# Fitting an antibody to a putative ring-cleaving dioxygenase

The site on this putative ring-cleaving dioxygenase mixes two kinds of chemistry. Valine, isoleucine and aromatic side chains offer oily surface to bury, while acidic and basic groups nearby need polar partners if they are to give up their water. An antibody has to satisfy both with one arrangement of loops.

The target sequence is: MGKVLVPHFGVHLSAPEFAALKQRLNDQNISYVDEPYIRFKGSDFEQETFFIADPAGNILEIKTMKHPEKLFD

The starting antibody Fv is: VH: QVQLKQSGPGLVQPSQSLSITCTVSGFPVSLYRIHWVRQSPGKGLEWLGLILPFGDTDYSPAFISRLSISEDNSKSQVFFKMNSLQADDTAIYFCARNQQGKIRHGAPYWGQGTSVTVSS VL: DIVMTQSQKFMSTTVGDRVSITCKASQNVNNYVAWYQQKPGQSPKLLIYSASNRHTGVPDRFTGSGSGTDFTLTISNMQSEDLADYFCQQLYNYDMWTFGGGTKLEIK

The two are predicted to dock like this:
């Protein structure tokens, strides 16, 4: 079975950085690949996440954790 | 053009498994949410679950114990499997996609449906 | 679960009439409501998203209104091809959709 590779990069931002980026994207009417959504709501791993494409077509996963002290490397 | 085309059996015996393949075209399946919804005369439209970009899944609590959704991006396919079917699982099963990254705008794209009958 | 209720299961109408189909949510869903049309043997067809925005290609005679808990789909100048089932959907909870029970429009 062949595997089709879709380029994908993950970036964790602090809550203020995430909010600022989200605001800039919305102000400029940038289309999301997947608009902001909450995962794992109510748990220690609750996060907000969105996906965007850069000009080269790379997919960036941008997230912020409600409890960033819980991240694992 | 965005298209979703479904396969799968029409007749299933009680306690057996249902497998449906949703083959998509016009978009890379790993970048989009694909939802599964069924429709029956007694219960109308029921949301079953979804697969998110890059393969995470969410399932309705009513189905989580017997439902799995997976995908193969190289084949542009999403796979739906539900175990332990009973007579009240008789329904038309659909795959559907949200509008381009808009998680709250509803689903403009639907597969043609797979009619499933669970015989007693 | 967010329950979406369409109190009228059937509505009789005639060509040229204005028809209003209502949908009530069991809690505030903001404007995150979609409306669908479904004809026999077909998949649901998206008409309205975000309570009041027409999806591409939907005729102007279909309008959506409401917010919070009370939503209405209005068909002005009813046409014979509008004979179908209509149902609402909430997307406030985007990882657990719920749908209204549907309203079937009958001509005459």
């Amino acid at each position: 079975m062949g595997k089709v590779l879709v380029p994908h990069f993950g970036v964790h931002l602090s809550a203020p950085e995430f909010a600022a980026l989200k605001q800039r994207l919305n102000d400029q009417n940038i289309s999301y690949v997947d608009e902001p959504y909450i995962r794992f709501k109510g748990s220690d791993f609750e996060q907000e996440t969105f996906f965007i494409a850069d000009p080269a077509g790379n997919i960036l996963e941008i997230k912020t954790m409600k409890h960033p002290e819980k991240l694992f490397d | 053009q965005v298209q979703l085309k479904q396969s799968g059996p029409g007749l299933v015996q009680p306690s057996q498994s249902l497998s449906i393949t949703c083959t998509v075209s016009g978009f890379p399946v790993s970048l989009y949410r694909i939802h599964w919804v069924r429709q029956s005369p007694g219960k109308g439209l029921e949301w079953l679950g979804l697969i998110l970009p890059f393969g995470d899944t969410d399932y309705s609590p009513a189905f989580i114990s017997r439902l799995s959704i997976s995908e193969d991006n190289s084949k542009s396919q999403v796979f739906f499997k539900m175990n332990s079917l009973q007579a009240d699982d008789t329904a038309i099963y659909f795959c559907a996609r949200n509008q381009q990254g808009k998680i709250r705008h509803g689903a403009p794209y639907w597969g043609q449906g797979t009619s499933v009958t669970v015989s007693s | 679960d967010i329950v979406m209720t369409q109190s009228q299961k059937f509505m009789s109408t005639t060509v040229g009439d204005r028809v209003s189909i209502t949908c009530k949510a069991s809690q505030n869903v903001n404007n995150y409501v979609a409306w669908y049309q479904q004809k026999p043997g077909q998949s649901p067809k998206l008409l309205i998203y975000s309570a009041s925005n027409r999806h591409t290609g939907v005729p102007d005679r279909f309008t959506g209104s409401g917010s919070g808990t009370d939503f209405t789909l209005t068909i002005s100048n009813m046409q014979s091809e509008d004979l179908a089932d209509y149902f609402c959907q909430q997307l406030y909870n985007y990882d657990m959709w719920t749908f209204g029970g549907g309203t079937k429009l009958e001509i005459k």

Numbering runs sequentially along each chain, without an antibody numbering scheme. All structures and effects on binding here are a model's predictions, presumably reasonable but never measured. A script chooses the edits, and each variant is compared with the baseline, the best design so far.

## Heavy-chain F54T

What happens when a phenylalanine in CDR-H2 becomes threonine? The variant is a poorer predicted binder. In the baseline, the ring rests against the target's V6, H8, F51 and I59, a largely hydrophobic patch. With threonine, the model finds no reliable binding position, perhaps because a short polar side chain cannot cover that surface.

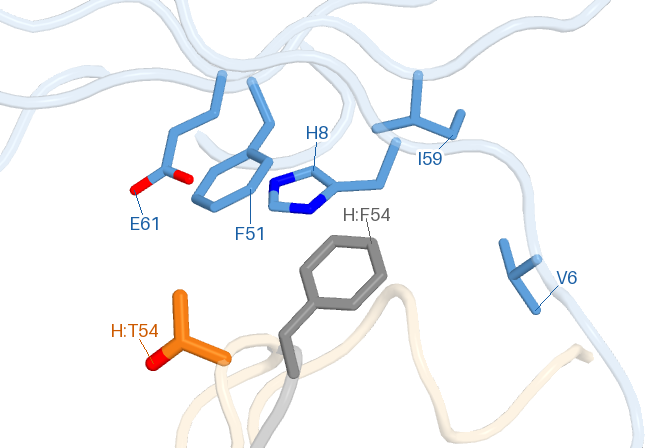
Heavy-chain F54T laid onto the baseline pose, with the old side chain gray, the new one orange, and target V6, H8, F51, I59 and E61 blue. Throughout, dashed lines are the polar contacts of just the one model drawn; the text goes by what most predictions agree on, which may be fewer bonds.

## Light-chain N31K

Does a positive charge in CDR-L1 make a difference? The ranking is about the same, and the edit is not kept. Neither asparagine nor lysine makes steady contact with the target, so the charge seems to have no partner.

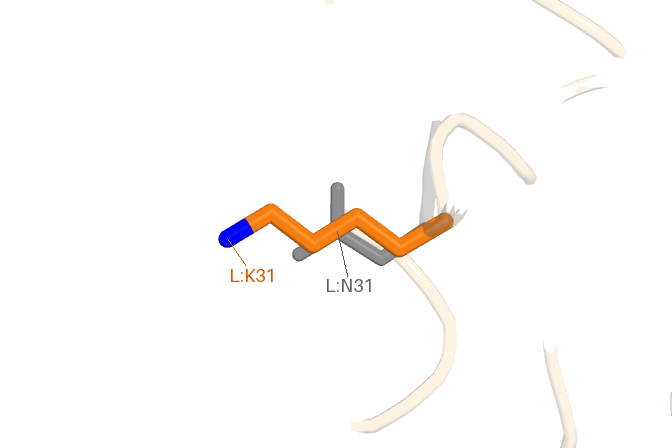
Light-chain N31K, with no target residue close enough to draw.

## Heavy-chain L31R

How does arginine fare in place of a CDR-H1 leucine? It brings a predicted loss. Leucine packs against the target's I59, whereas the variant's placement is uncertain. A charged group is probably a poor neighbour for that hydrocarbon side chain.

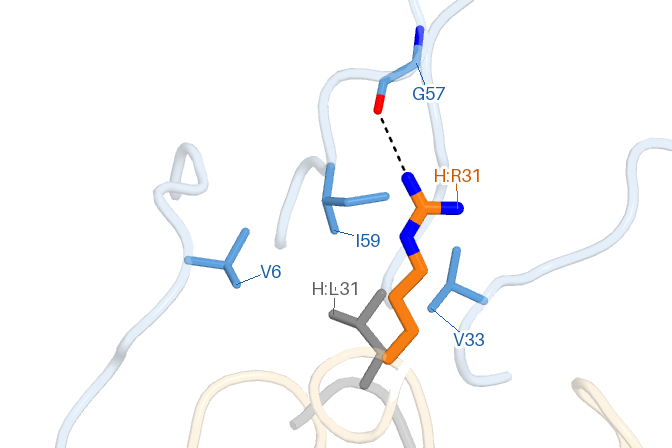
Heavy-chain L31R with target V6, V33, G57 and I59.

## Heavy-chain R104L

What about the opposite exchange in CDR-H3? This variant ranks lower. The arginine only grazes the target's E35, yet without it the complex cannot be modelled confidently. So faint a contact hardly explains the result, though longer-range attraction to the acidic loop may contribute.

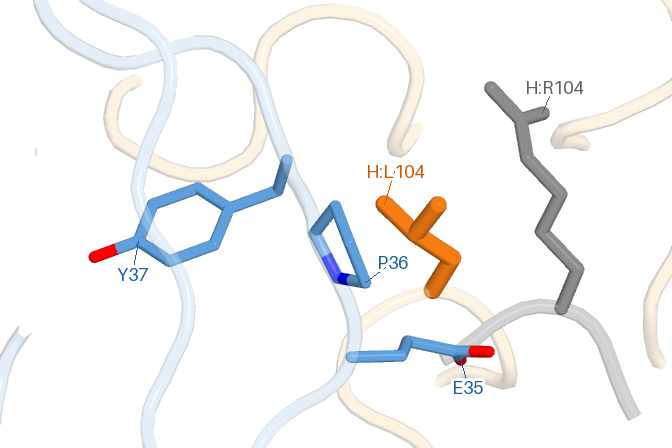
Heavy-chain R104L with target E35, P36 and Y37.

## Heavy-chain F54W

What does a larger aromatic ring do in CDR-H2? Tryptophan makes a far poorer predicted binder. Phenylalanine's fit against target V6, H8, F51 and I59 gives way to an unsettled pose. Since threonine also loses, the patch appears to care about size and shape as well as oiliness.

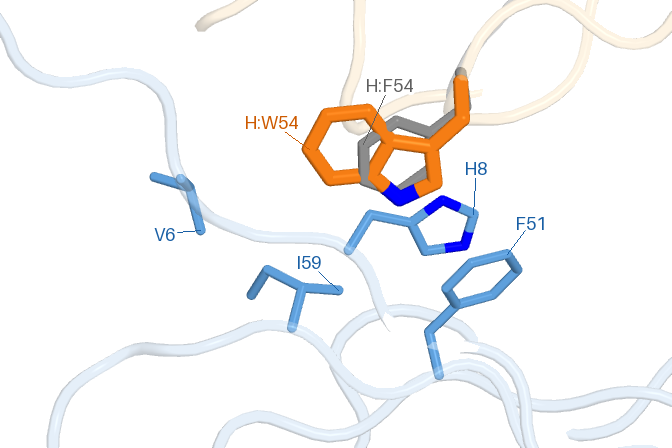
Heavy-chain F54W with target V6, H8, F51 and I59.

## Heavy-chain G101N

What follows from giving a CDR-H3 glycine a side chain? Asparagine causes a large predicted loss. Glycine forms a backbone-to-backbone hydrogen bond with the target's E35, and the variant has no dependable pose. Such a close approach may leave little room, or need backbone angles that favor glycine.

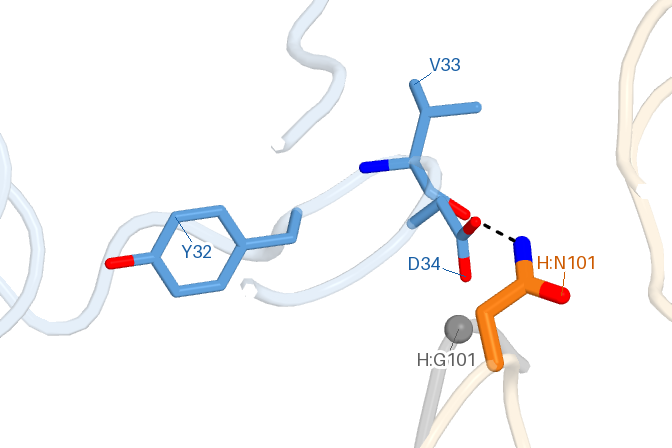
Heavy-chain G101N with target Y32, V33 and D34.

## Heavy-chain F54S

How does serine compare with the CDR-H2 phenylalanine? It is inferior by the score. The ring that covers the target's hydrophobic patch is gone, and no clear binding mode emerges. Like threonine, serine is presumably too small and polar for this spot.

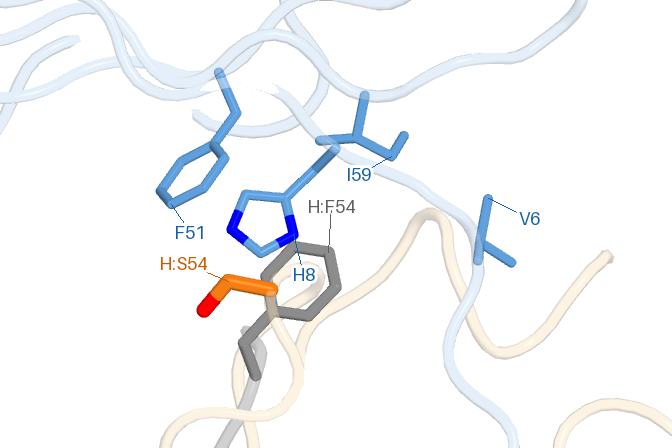
Heavy-chain F54S with target V6, H8, F51 and I59.

## Heavy-chain D58L

What if this CDR-H2 aspartate becomes leucine? The edit is predicted to destabilize the complex. Aspartate forms a salt bridge with the target's R39, which leucine cannot do. The variant's own contacts are uncertain, but the missing charge pair is a likely cause.

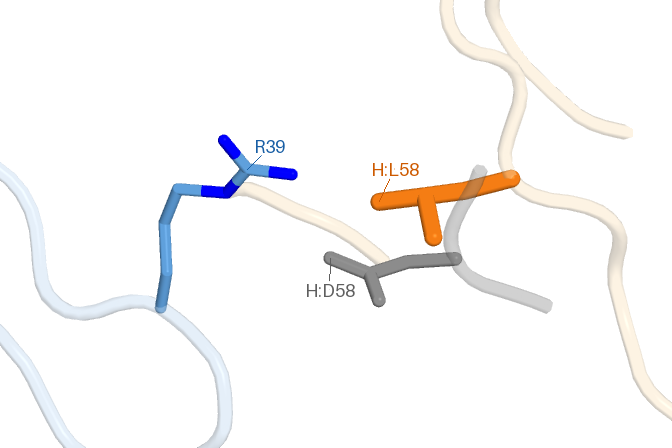
Heavy-chain D58L with target R39.

## Heavy-chain D56G

And if the nearby aspartate becomes glycine? The ranking is essentially unchanged, so the starting design remains the baseline. A salt bridge to the target's R39 dwindles to a glancing contact. Heavy-chain D58 is still present and may be partner enough for that arginine.

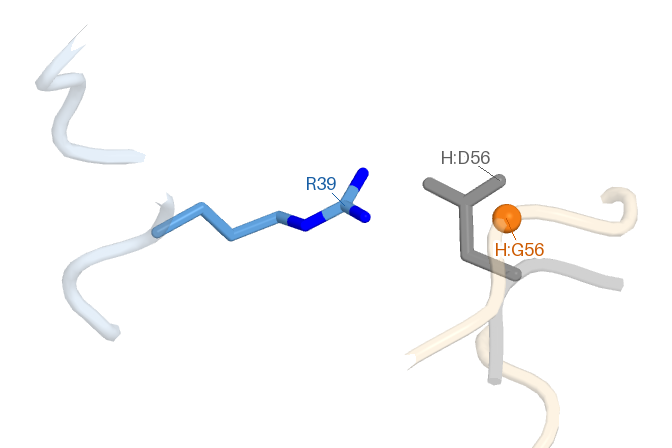
Heavy-chain D56G with target R39.

## Heavy-chain L52Y+D58E+G101H

How do three larger side chains across CDR-H2 and CDR-H3 fare? Together they rank far lower. In the baseline, heavy-chain L52 lies against target Y37, heavy-chain D58 pairs with target R39, and heavy-chain G101 bonds to the backbone of target E35. The variant cannot be placed reliably. Losing the glycine is a suspect, given G101N, but these edits cannot be separated.

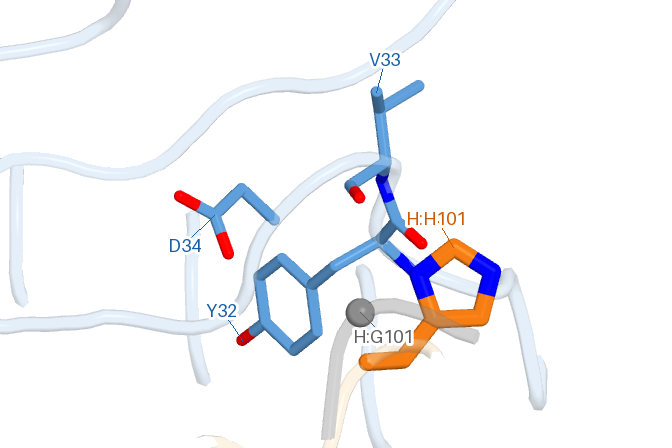
Heavy-chain G101H with target Y32, V33 and D34.

## Heavy-chain P28D+T57Q+I103Y

What comes of editing all three heavy-chain CDRs at once? The variant is a better predicted binder and becomes the baseline.

In CDR-H3, isoleucine packs against the target's E35 and hydrogen-bonds to it through its own backbone. Tyrosine instead spreads across target E35, P36 and Y37 and hydrogen-bonds to the P36 backbone, a plausible use of a broad ring with a polar tip. Heavy-chain position 57 goes from brushing target R39 to making a backbone hydrogen bond with it. The new aspartate lightly touches target K3, V4 and V6, where proline has no steady contact.

The pose also shifts, and heavy-chain K102 comes to rest against target E35. No single edit can take the credit.

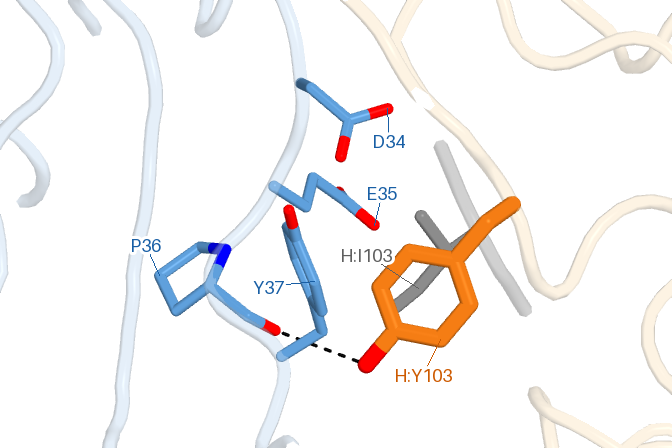
Heavy-chain I103Y with target D34, E35, P36 and Y37.

## Heavy-chain R33Y+L52I+D58T

What happens when CDR-H1 and CDR-H2 each give up a charge and a leucine becomes isoleucine? The predicted loss is large. In the baseline, heavy-chain R33 forms a salt bridge with target D34 and leans on target Y37. Heavy-chain L52 touches target Y37 and R39, and heavy-chain D58 pairs with that arginine. The variant has no trustworthy pose. Broken charge pairs are a reasonable explanation, although the altered branching could matter too.

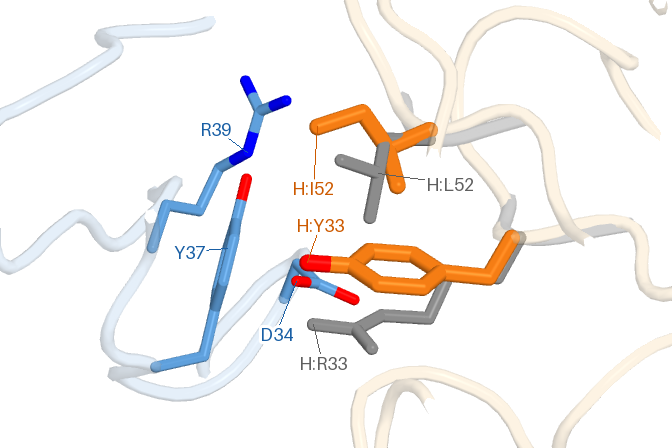
Heavy-chain R33Y+L52I laid onto the baseline pose, with target D34, Y37 and R39.

## Heavy-chain L31Y+G101A+Y103R

How does a tyrosine in CDR-H1 combine with alanine and arginine in CDR-H3? The set ranks lower. It replaces the leucine against target V33 and I59, the glycine bonded to target E35, and the tyrosine lying along target E35 to Y37. Arginine could in principle pair with the glutamate, but the pose is too uncertain to show this or to single out a cause.

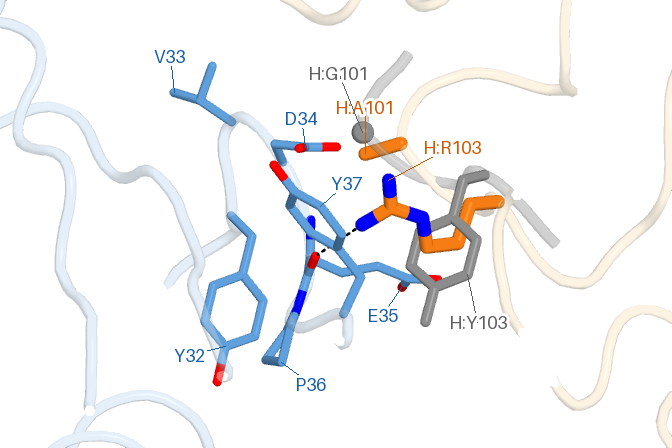
Heavy-chain G101A+Y103R with target Y32, V33, D34, E35, P36 and Y37.

## Light-chain N31K on the current baseline

Does the CDR-L1 lysine behave differently now? It again ranks about level and is set aside. The position has no steady target contact before or after. Elsewhere, heavy-chain K102 loses its packing and salt bridge with target E35, while light-chain Y94 trades a hydrogen bond to the target's I38 backbone for packing against target R39. These changes appear minor or offsetting.

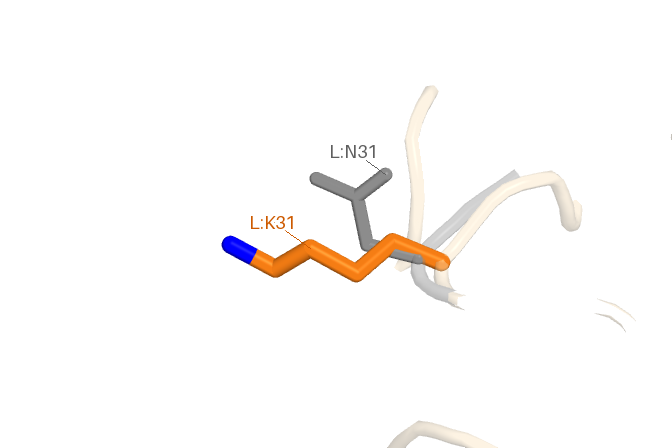
Light-chain N31K, with no target residue within drawing range.

## Heavy-chain D28P

What does restoring the CDR-H1 proline do? The ranking scarcely moves, and aspartate stays in the baseline. Its faint contacts with target K3, V4 and V6 vanish at no evident cost. The earlier predicted gain therefore probably comes from heavy-chain T57Q, I103Y or both.

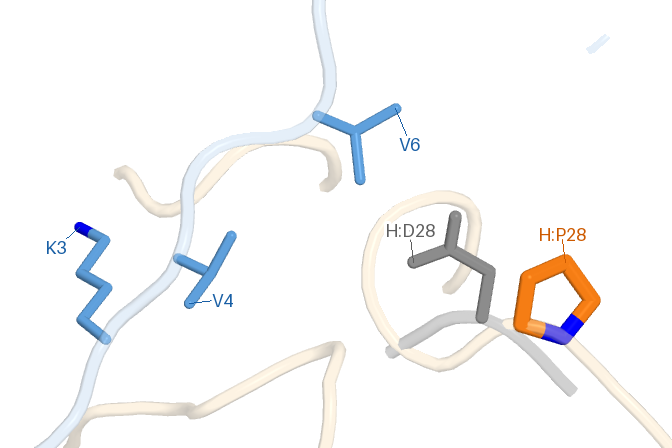
Heavy-chain D28P with target K3, V4 and V6.

## Heavy-chain P53I

How does isoleucine compare with proline in CDR-H2? It is superior by the score and is carried forward. Both residues sit against target D34 and F51, so the partners alone do not explain the result. Isoleucine may fill the space better or let the loop adjust.

Meanwhile, heavy-chain Y103 gains a backbone hydrogen bond to target E35, and heavy-chain K102 loses its salt bridge there. Light-chain Y94 picks up packing against target R39 and drops its bond to the target's I38 backbone.

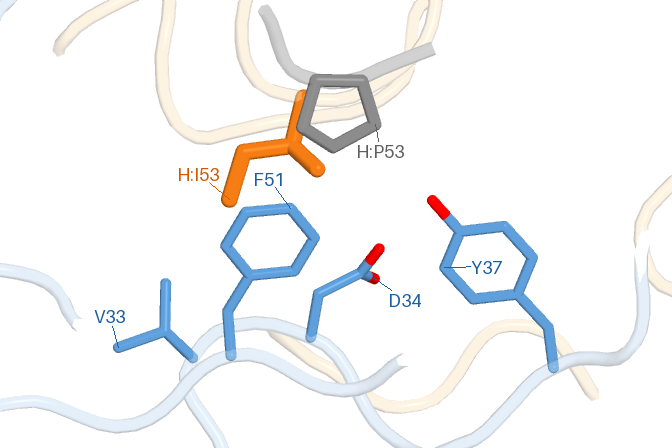
Heavy-chain P53I with target V33, D34, Y37 and F51.

## Heavy-chain G101D

What does aspartate do in place of the CDR-H3 glycine? It is predicted to destabilize the complex. The backbone hydrogen bond to target E35 disappears, and aspartate merely skims target Y32, V33, D34 and E35. As with asparagine, crowding or backbone strain may be responsible, here possibly joined by repulsion from the acidic loop.

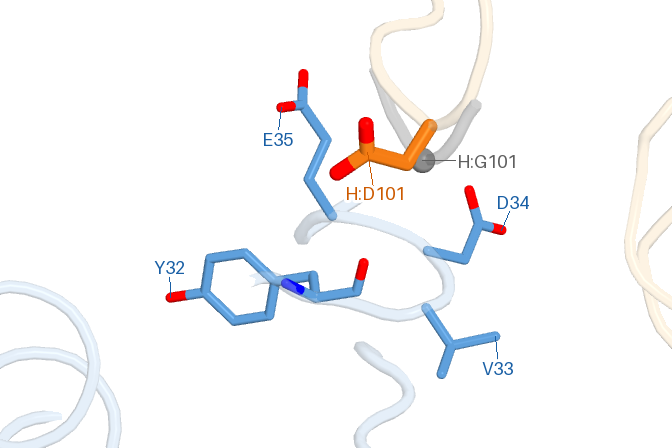
Heavy-chain G101D with target Y32, V33, D34 and E35.

## Heavy-chain S30I

What if a CDR-H1 serine becomes isoleucine? The result is a predicted gain, and the edit is kept. Serine has no lasting contact with the target, whereas isoleucine reaches its V6. Extending the hydrophobic cover seems to outweigh the loss of the backbone hydrogen bond from heavy-chain Y103 to target E35.

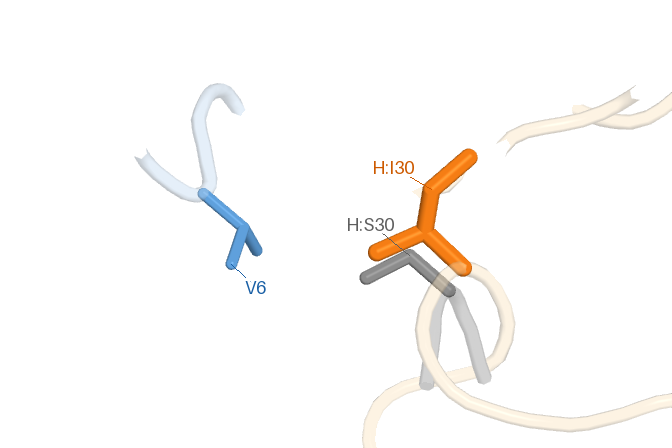
Heavy-chain S30I with target V6.

## The resulting design

The best design overall carries heavy-chain P28D+S30I+P53I+T57Q+I103Y. It ranks far higher than the start, although its interface is predicted with only moderate confidence. In this model, heavy-chain D28 forms a salt bridge with target K3, as does heavy-chain K102 with target E35.

Its sequence is: VH: QVQLKQSGPGLVQPSQSLSITCTVSGFDVILYRIHWVRQSPGKGLEWLGLILIFGDQDYSPAFISRLSISEDNSKSQVFFKMNSLQADDTAIYFCARNQQGKYRHGAPYWGQGTSVTVSS VL: DIVMTQSQKFMSTTVGDRVSITCKASQNVNNYVAWYQQKPGQSPKLLIYSASNRHTGVPDRFTGSGSGTDFTLTISNMQSEDLADYFCQQLYNYDMWTFGGGTKLEIK

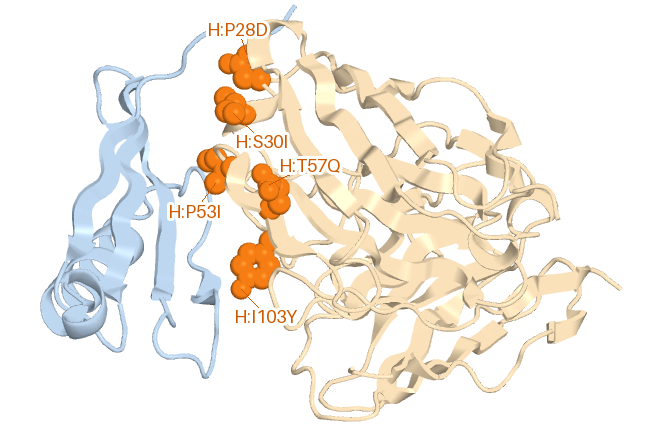
The whole final complex, with the target pale blue, the binder pale orange, and side chains that differ from the start as orange spheres.

## What this target wants from a binder

On the target's patch of V6, H8, F51 and I59, the predictions favor phenylalanine at heavy-chain position 54 over either small polar residues or tryptophan. Around it they favor aliphatic side chains: isoleucine at heavy-chain positions 30 and 53, and leucine over arginine at 31.

Along the target's acidic loop, they favor glycine at heavy-chain position 101, since every variant that replaces it ranks lower. They also support keeping heavy-chain R104. Heavy-chain R33, paired with target D34, and heavy-chain Y103, against target E35 and Y37, look well suited, though both are tested only in combinations.

Around target Y37 and R39, the favored design keeps an acid at heavy-chain position 58, with packing from heavy-chain L52 and the unedited light-chain Y94. Heavy-chain D56 and light-chain N31 appear more tolerant of change. The edits to avoid, by these predictions, are those that resize the phenylalanine, give the CDR-H3 glycine a side chain, put arginine against target I59, or strip the charge from heavy-chain D58 or R104.